# Designing a minibinder against a bacterial DUF2383 domain-containing protein

Target sequence: MDKDQAFKNLIHLVQLDIDAVHAYDQAIKNIDVPAIKDQLLKFRDDHKRHVDELSPEITALGGTPPEFSKDFKGYLISGFTSLRSSTGTEGALKAMHSNEKMTNKNYDEAMTWSLPESAKAIVTKGFNDERIHIDYIARTLDKRTWEGMENTSSSSTLNP

Starting binder sequence: SPPMTSEELDAVLDEMFEKLQEIFNATDDKEEIKALLREMVAILEASGNPDADPFIEFFRSFLQ

Predicted starting complex, target first:
């Protein structure tokens, strides 16, 4: 892989991580189960770390790393996640499950790239992070672990 | 036909989010993304479920 293709591929991956941070920020606002919220905050921070670690690798290859900013896609993802998460913990988890399916797909593809050793190590660690994220969210949705733990459901609006 | 139930709308919204993620991964072309948003608006308008209205308004804000 030539340097131009390598940094362009990494830029795409970093933009997906930036979008994921924005989506997590919206989803977390609608989760009131502390254990789930805390776990999703850690996953958000993982995506932020991917940006911080991959950005120097992009620069070393001659590219310009993306800035943390919302663009057309970022506004669309953030707003949709916000609306979807308005239904509470389940909606927030479903939105993040869909987001993590996409980041997993892209990190899985990135494992096939011919990258310098330092960049490959970061991508490999990121791939493992993405598997951990989607596995947790999928299990949480399957087992519905928020049920019985949410105190701000519709019943909380009925307590005088 | 009867309005989409809340459960049906929930499934439709999940599918829409996945399709948005897929097109974002495939292209940066705003016109391709807007074409998908127009399709989504049409589906939500046909739903007959008022819970779709905030999503319709949201998507339309990108279609100017």
């Amino acid at each position: 892989m030539d340097k131009d293709q390598a940094f362009k591929n990494l830029i795409h991956l970093v933009q997906l991580d930036i979008d994921a941070v924005h989506a997590y920020d919206q989803a977390i606002k609608n989760i009131d189960v502390p254990a789930i919220k805390d776990q999703l905050l850690k996953f958000r921070d993982d995506h932020k770390r991917h940006v911080d670690e991959l950005s120097p690798e992009i620069t070393a290859l001659g590219g310009t790393p993306p800035e943390f900013s919302k663009d057309f896609k970022g506004y669309l993802i953030s707003g949709f996640t916000s609306l979807r998460s308005s239904t509470g913990t389940e909606g927030a988890l479903k939105a993040m499950h869909s987001n993590e399916k996409m980041t997993n797909k892209n990190y899985d593809e990135a494992m096939t790239w011919s990258l310098p050793e330092s960049a490959k190590a970061i991508v490999t660690k990121g791939f493992n992070d993405e598997r951990i994220h989607i596995d947790y969210i999928a299990r949480t949705l399957d087992k519905r672990t928020w049920e019985g733990m949410e105190n701000t459901s519709s019943s909380s609006t009925l307590n005088p | 036909s009867p309005p989409m139930t809340s459960e049906e709308l929930d499934a439709v919204l999940d599918e829409m989010f996945e399709k948005l993620q897929e097109i974002f991964n495939a292209t940066d072309d705003k016109e391709e993304i807007k074409a998908l948003l127009r399709e989504m608006v049409a589906i939500l308008e046909a739903s007959g479920n008022p819970d779709a209205d905030p999503f319709i308004e949201f998507f339309r804000s990108f279609l100017q």

Every structure and outcome here is a model's prediction, plausible but not verified by measurement.

1. What happens if the binder's Phe24 goes to Asn, Phe55 to Leu and Phe58 to Val? Phe24 touches the target's Lys73, Leu76 and Ile77, while the other two rings together cover its Leu76, Gly79, Phe80, Leu83 and Arg84. The swaps are predicted to impair binding, so the starting design remains the parent sequence, the best so far and the basis for the next step. The model cannot place the variant reliably. Lost hydrophobic surface is a likely cause, though no single swap can be blamed.

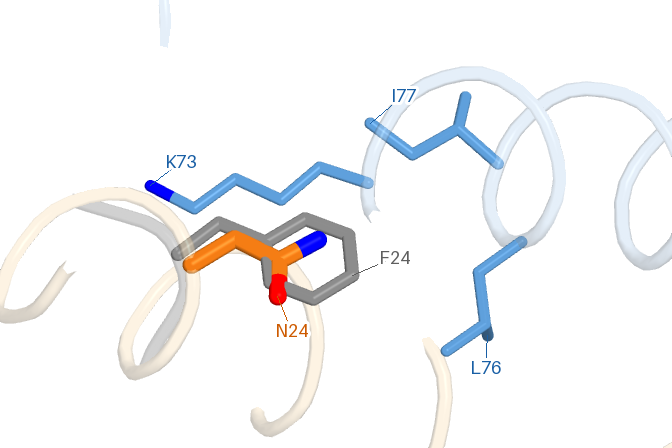
Phe24 to Asn, with the variant laid onto the earlier pose, shows the old side chain in gray, the new in orange and target Lys73, Leu76 and Ile77 in blue. These views use one predicted model apiece and draw its polar contacts as dashes; the text follows the consensus of the predictions, so the two can differ.

2. How does Phe58 to His fare? This ring on the binder's third helix lies against the target's Leu76, Gly79, Phe80 and Leu83. The swap is predicted to be tolerated, with no clear gain, and is not kept. His58 hydrogen-bonds to the backbone of Leu76 and Phe80, and binder Pro54 now reaches Leu83. The new bonds may offset the loss of a more hydrophobic ring.

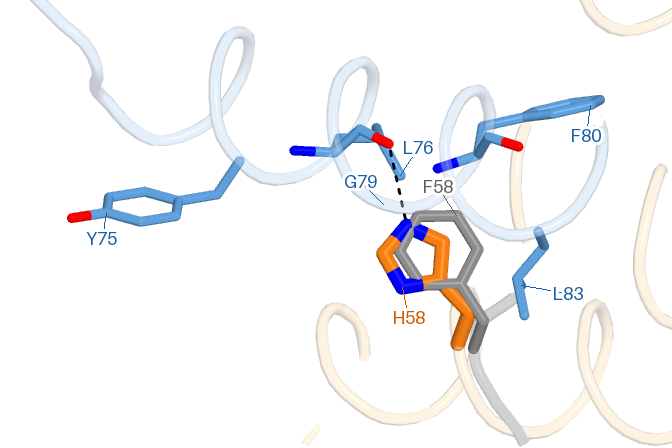
Phe58 to His is shown with target Leu76, Gly79, Phe80 and Leu83.

3. What does Phe17 to Met do in the binder's first helix? Phe17 sits among the target's Ile77, Phe80, Ala95, Ser98 and Asn99. Predicted binding is about the same, and the parent sequence stands. Met17 retains Phe80, Ala95 and Ser98 as neighbors, suggesting that a flexible hydrophobic chain fills enough of this site to stand in for the ring.

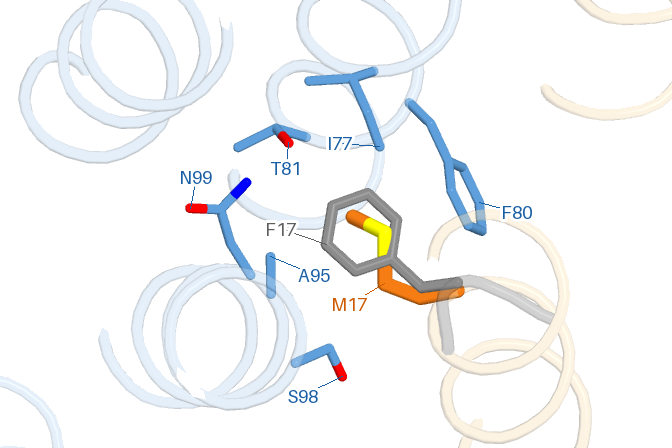
Phe17 to Met appears among target Ile77, Phe80, Ala95, Ser98 and Asn99.

4. What follows from pairing Leu37 to Met with Phe58 to Ser? Both binder residues touch the target's Leu76, and Phe58 also covers its Gly79, Phe80 and Leu83. The pair is computed to be unfavorable and is dropped. No dependable bound structure emerges. Serine may be too small to cover the surface that Phe or His covers, but Met37 could also contribute.

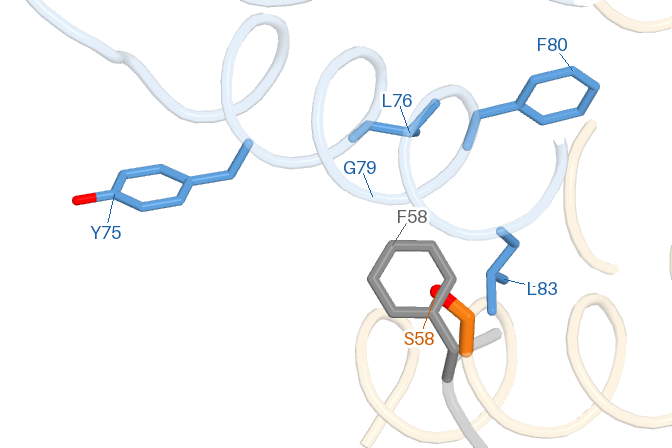
Phe58 to Ser is drawn beside target Leu76, Gly79, Phe80 and Leu83.

5. Does Asp10 to Glu make a difference? The binder's Asp10 forms salt bridges with the target's Arg84 and Lys94. The swap is computed to be roughly neutral, and Asp stays. Glu10 pairs only with Arg84, so the bridge to Lys94 may add little, as is common for charges exposed to water.

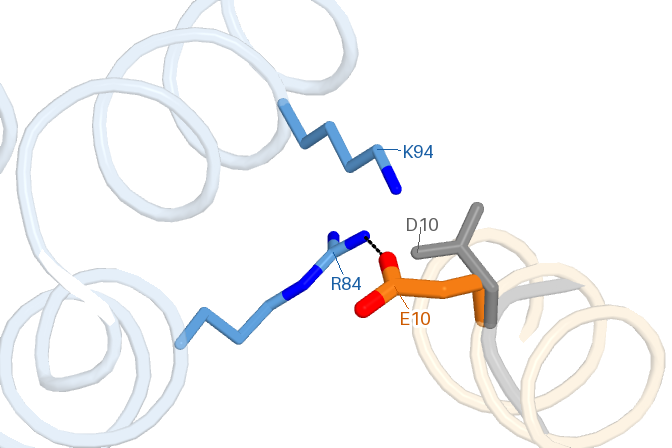
Asp10 to Glu is shown with target Arg84 and Lys94, the old binder laid onto the new pose.

6. What comes of Glu18 to Pro together with Gln21 to Ser? Binder Glu18 forms a salt bridge with target Lys101, and binder Gln21 rests against target Met102. Predicted binding hardly changes, and neither swap is carried forward. Pro18 only grazes Met102, while Ser21 keeps its Met102 contact and hydrogen-bonds to target Asn106. Binder Asp14 gains a hydrogen bond to target Ser98, and binder Glu22 a salt bridge to target Lys105. These additions may balance the lost bridge and the strain proline usually puts on a helix.

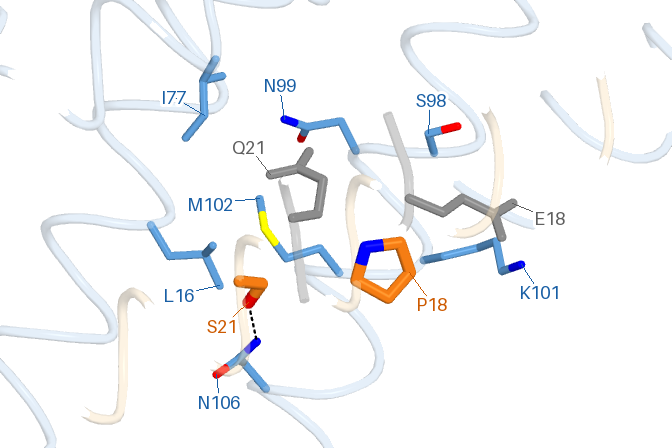
Gln21 to Ser and Glu18 to Pro appear near target Lys101, Met102 and Asn106.

7. What is the effect of Phe24 to Thr? The binder's Phe24 lies against the target's Lys73, Leu76 and Ile77 and makes a backbone hydrogen bond to Lys73. This swap is predicted to improve binding and enters the parent sequence. Thr24 keeps both interactions with Lys73 but gives up Leu76 and Ile77. The contacts do not explain the gain, though the result suggests that this position needs no large ring.

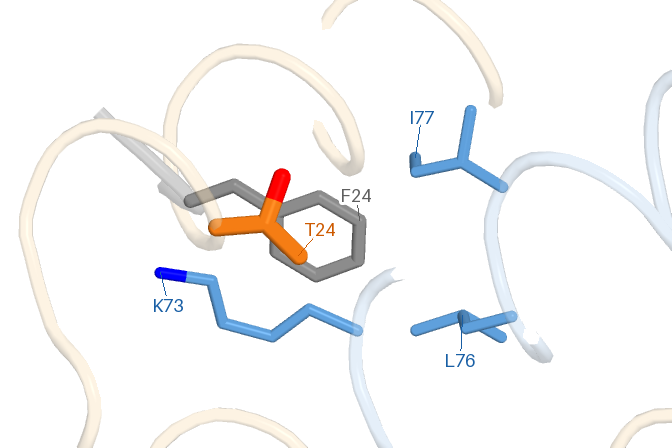
Phe24 to Thr is drawn with target Lys73, Leu76 and Ile77.

8. How do Asp14 to Thr and Phe58 to His act together? Binder Asp14 now has salt bridges to target Arg84 and Lys94, and binder Phe58 covers target Leu76, Gly79, Phe80 and Leu83. The variant is expected to be a stronger binder, and both swaps are kept. Thr14 hydrogen-bonds to Arg84, while His58 retains the old ring's neighbors and bonds to the backbone of Leu76 and Phe80. Binder Glu18 also settles against target Ser98 and Lys101. His58 alone was neutral in step 2, which hints at a role for Thr14, but the parent sequence has since changed and the credit remains shared.

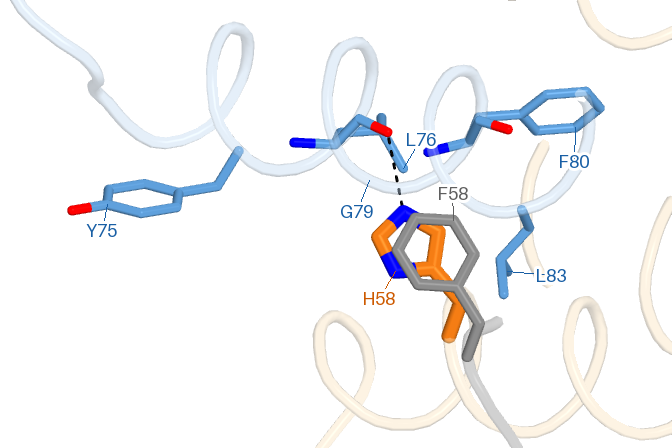
Phe58 to His is seen against target Leu76, Gly79, Phe80 and Leu83.

9. What if the binder takes Asp10 to Tyr, His58 to Ile and Phe62 to Val? On the target, Asp10 pairs with Arg84 and Lys94, His58 bonds to the backbone of Leu76 and Phe80, and Phe62 contacts Phe72, Tyr75 and Leu76. Predicted binding is far weaker, and the swaps are discarded. The bound arrangement is too uncertain to read. Removing a charge, a hydrogen-bonding ring and a hydrophobic ring at once probably weakens several parts of the interface.

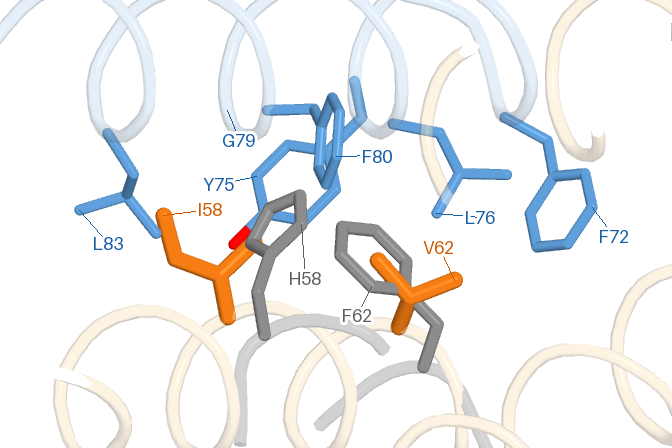
His58 to Ile and Phe62 to Val are shown with target Phe72, Tyr75, Leu76 and Phe80.

10. Where does Phe17 to Tyr lead? In the parent sequence, Phe17 touches the target's Ile77, Phe80, Ala95 and Ser98. The swap is predicted to be advantageous and is adopted. Tyr17 holds those contacts, adds target Thr81 and Asn99, and hydrogen-bonds to Thr81. The site mixes hydrophobic and polar groups, so tyrosine probably suits it by supplying a hydroxyl that both Phe and Met lack.

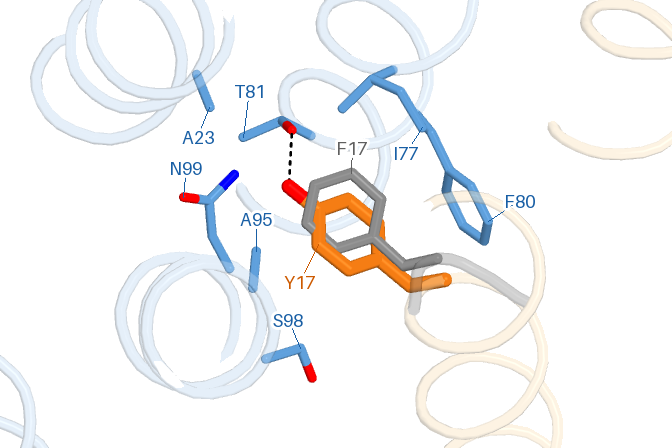
Phe17 to Tyr appears among target Ile77, Phe80, Thr81, Ala95, Ser98 and Asn99.

11. Does Ile33 to Leu matter? Ile33, on the binder's second helix, touches the target's Phe72. The swap is computed to be unfavorable, so Ile stays. Leu33 reaches target Leu76 as well as Phe72, while binder His58 loses contact with target Phe80. The differently branched side chain may disturb the fit nearby, costing more than the added contact brings.

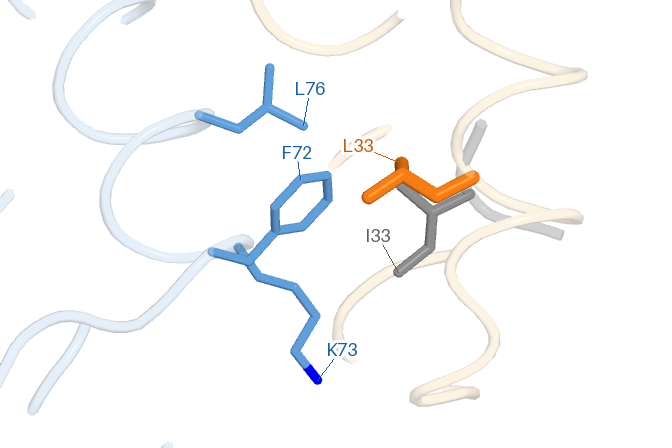
Ile33 to Leu is drawn beside target Phe72, Lys73 and Leu76.

12. How does the binder respond to Glu22 to His, Leu37 to Ala and Phe62 to Leu? Glu22 touches the target's Met102, Leu37 its Leu76, and Phe62 its Phe72, Tyr75 and Leu76. The combination is predicted to be very damaging and is set aside. His22 and Leu62 keep the same partners, but Ala37 makes no lasting contact, and binder Tyr17 loses target Ile77 and Asn99. Thinner hydrophobic cover around Leu76 is a plausible cause, although the swaps cannot be judged separately.

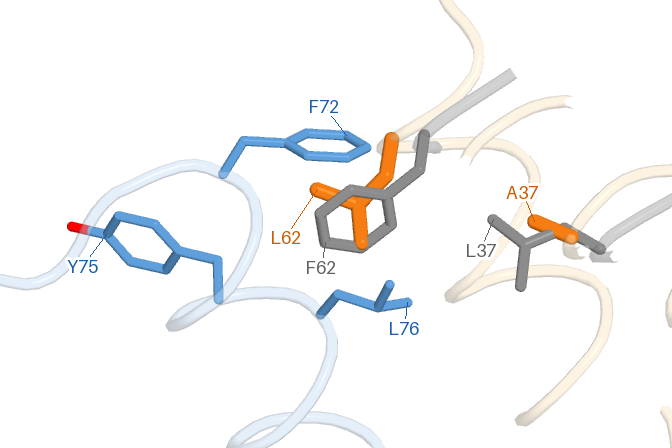
Phe62 to Leu and Leu37 to Ala are shown around target Phe72, Tyr75 and Leu76.

13. What does Phe59 to Ser change? The binder's Phe59 leans on the target's Leu76 and Phe80. The variant is expected to bind about as well as the parent sequence, which stays as it is. Ser59 has no consistent target partner, and binder Leu13 and Met16 lose contact with Phe80. However, binder Met40 now meets Phe80, and binder Thr24 reaches target Ile77. This rearrangement may compensate for the missing ring.

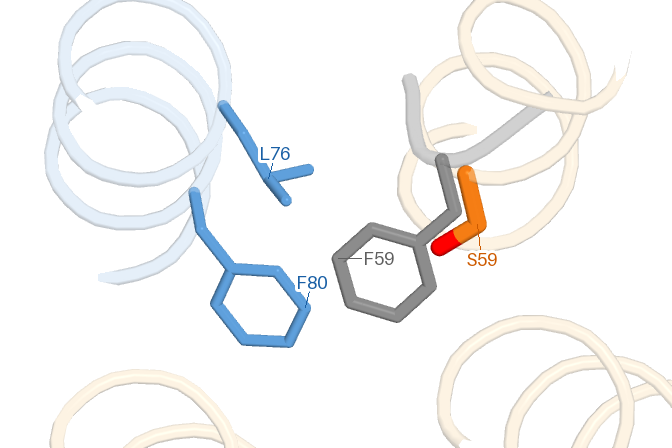
Phe59 to Ser is seen with target Leu76 and Phe80.

14. What about Thr14 to Tyr? The binder's Thr14 hydrogen-bonds to the target's Arg84. The result is expected to be a weaker binder, and Thr is retained. Tyr14 bonds to target His97 instead, while binder Asp10, Glu18 and Gln21 lose close packing with target Lys94, Lys101 and Met102, respectively. The bulky ring may keep the first helix from seating closely.

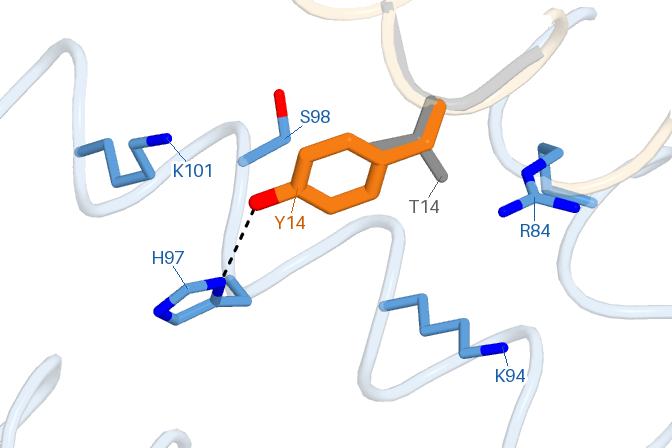
Thr14 to Tyr appears with target Arg84, Lys94, His97 and Lys101.

15. How does Phe55 to Tyr turn out? Phe55, on the binder's third helix, contacts the target's Phe80, Leu83 and Arg84. The swap is computed to be favorable and joins the parent sequence. Tyr55 keeps those neighbors and adds hydrogen bonds to the backbone of Leu83 and Arg84, although binder Asn25 loses a backbone hydrogen bond to target His12. As in step 10, the likely benefit is a hydroxyl that finds a partner while the ring keeps its packing.

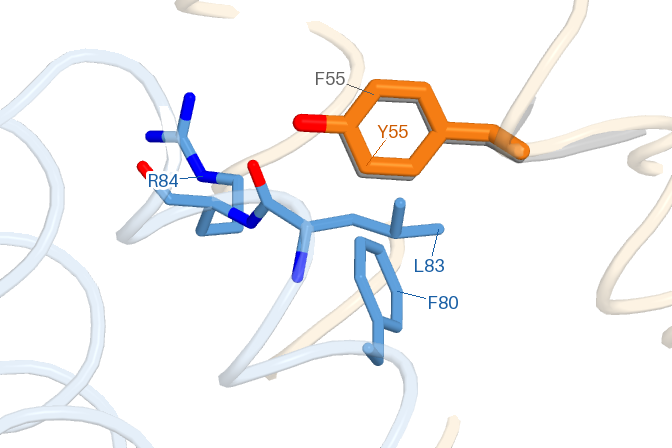
Phe55 to Tyr is drawn against target Phe80, Leu83 and Arg84.

16. What results from Thr14 to Glu, Glu18 to Ser and Phe62 to Tyr in the binder? Thr14 bonds to the target's Arg84, Glu18 to its Ser98 and Lys101, and Phe62 lies against its Phe72, Tyr75 and Leu76. Together the swaps are predicted to impair binding severely, and none is kept. Glu14 and Ser18 only brush the target, while Tyr62 retains the ring's contacts and bonds to the backbone of Tyr75 and Leu76. Binder Asp10 also loses its bridge to target Lys94. Polar losses along the first helix may outweigh the new bonds, but Tyr62 could carry a cost of its own.

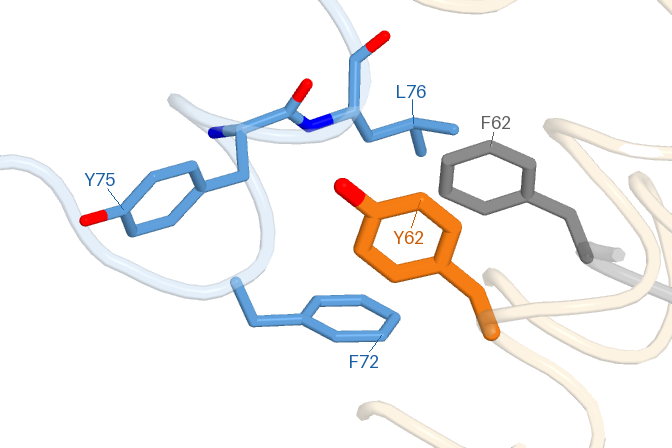
Phe62 to Tyr is shown beside target Phe72, Tyr75 and Leu76.

17. What do Gln21 to Leu, Ile23 to Leu and Ser61 to Lys do? The binder's Gln21 touches target Met102, while the other two have no regular contact with the target. Predicted binding is stronger, and all three swaps are carried forward. Leu21 nestles among target Ile77, Ser98, Asn99 and Met102, whereas Leu23 and Lys61 remain off the interface. Binder Leu20 gains target Leu76 and Ile77, and binder Tyr17 trades its Ile77 contact for a hydrogen bond to Asn99. Fuller hydrophobic packing along the first helix is a reasonable explanation, but indirect effects from positions 23 and 61 cannot be excluded.

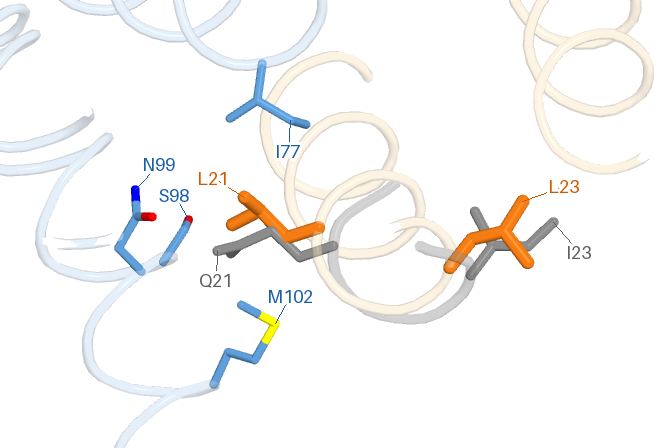
Gln21 to Leu and Ile23 to Leu appear with target Ile77, Ser98, Asn99 and Met102.

The design from step 17 is the best overall. Its interface is modelled with confidence, and it is expected to be a far stronger binder than the starting design. It carries Asp14 to Thr, Phe17 to Tyr, Gln21 to Leu, Ile23 to Leu, Phe24 to Thr, Phe55 to Tyr, Phe58 to His and Ser61 to Lys.

Final binder sequence: SPPMTSEELDAVLTEMYEKLLELTNATDDKEEIKALLREMVAILEASGNPDADPYIEHFRKFLQ

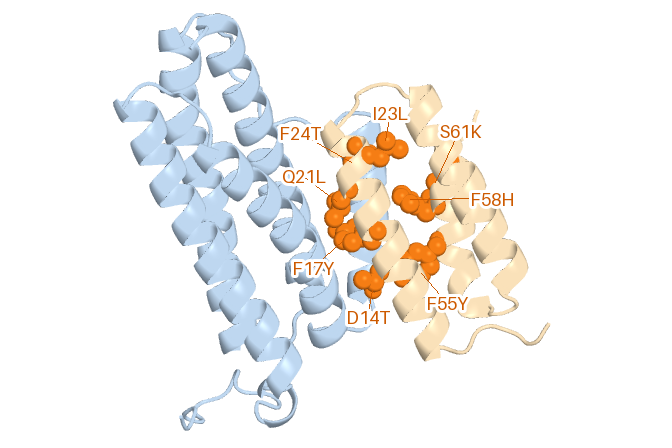
The whole final complex shows the target in pale blue and the binder in pale orange, with side chains that differ from the start as orange spheres.

The predictions favor a binder that covers the target's hydrophobic stretch of Phe72, Leu76, Ile77, Phe80 and Leu83 while hydrogen-bonding to the polar groups alongside it. The clearest gains of this kind come from Tyr at binder position 17, reaching target Thr81, and Tyr at 55, reaching the target backbone at Leu83. Thr is preferred to Phe at binder position 24, beside target Lys73. Thr14, Leu21 and His58 are favored too, though only as parts of combined swaps. Acidic side chains at binder positions 10, 18 and 28 complement the target's arginine and lysines, but some individual salt bridges appear dispensable, as does the ring at 59.

The predictions discourage a bulky Tyr at binder position 14 and Leu in place of Ile at 33. With less certainty, since these swaps came in groups, they favor keeping Leu at 37, a ring at 58 and Phe at 62, and avoiding the loss of several large side chains around the target's Leu76 at once.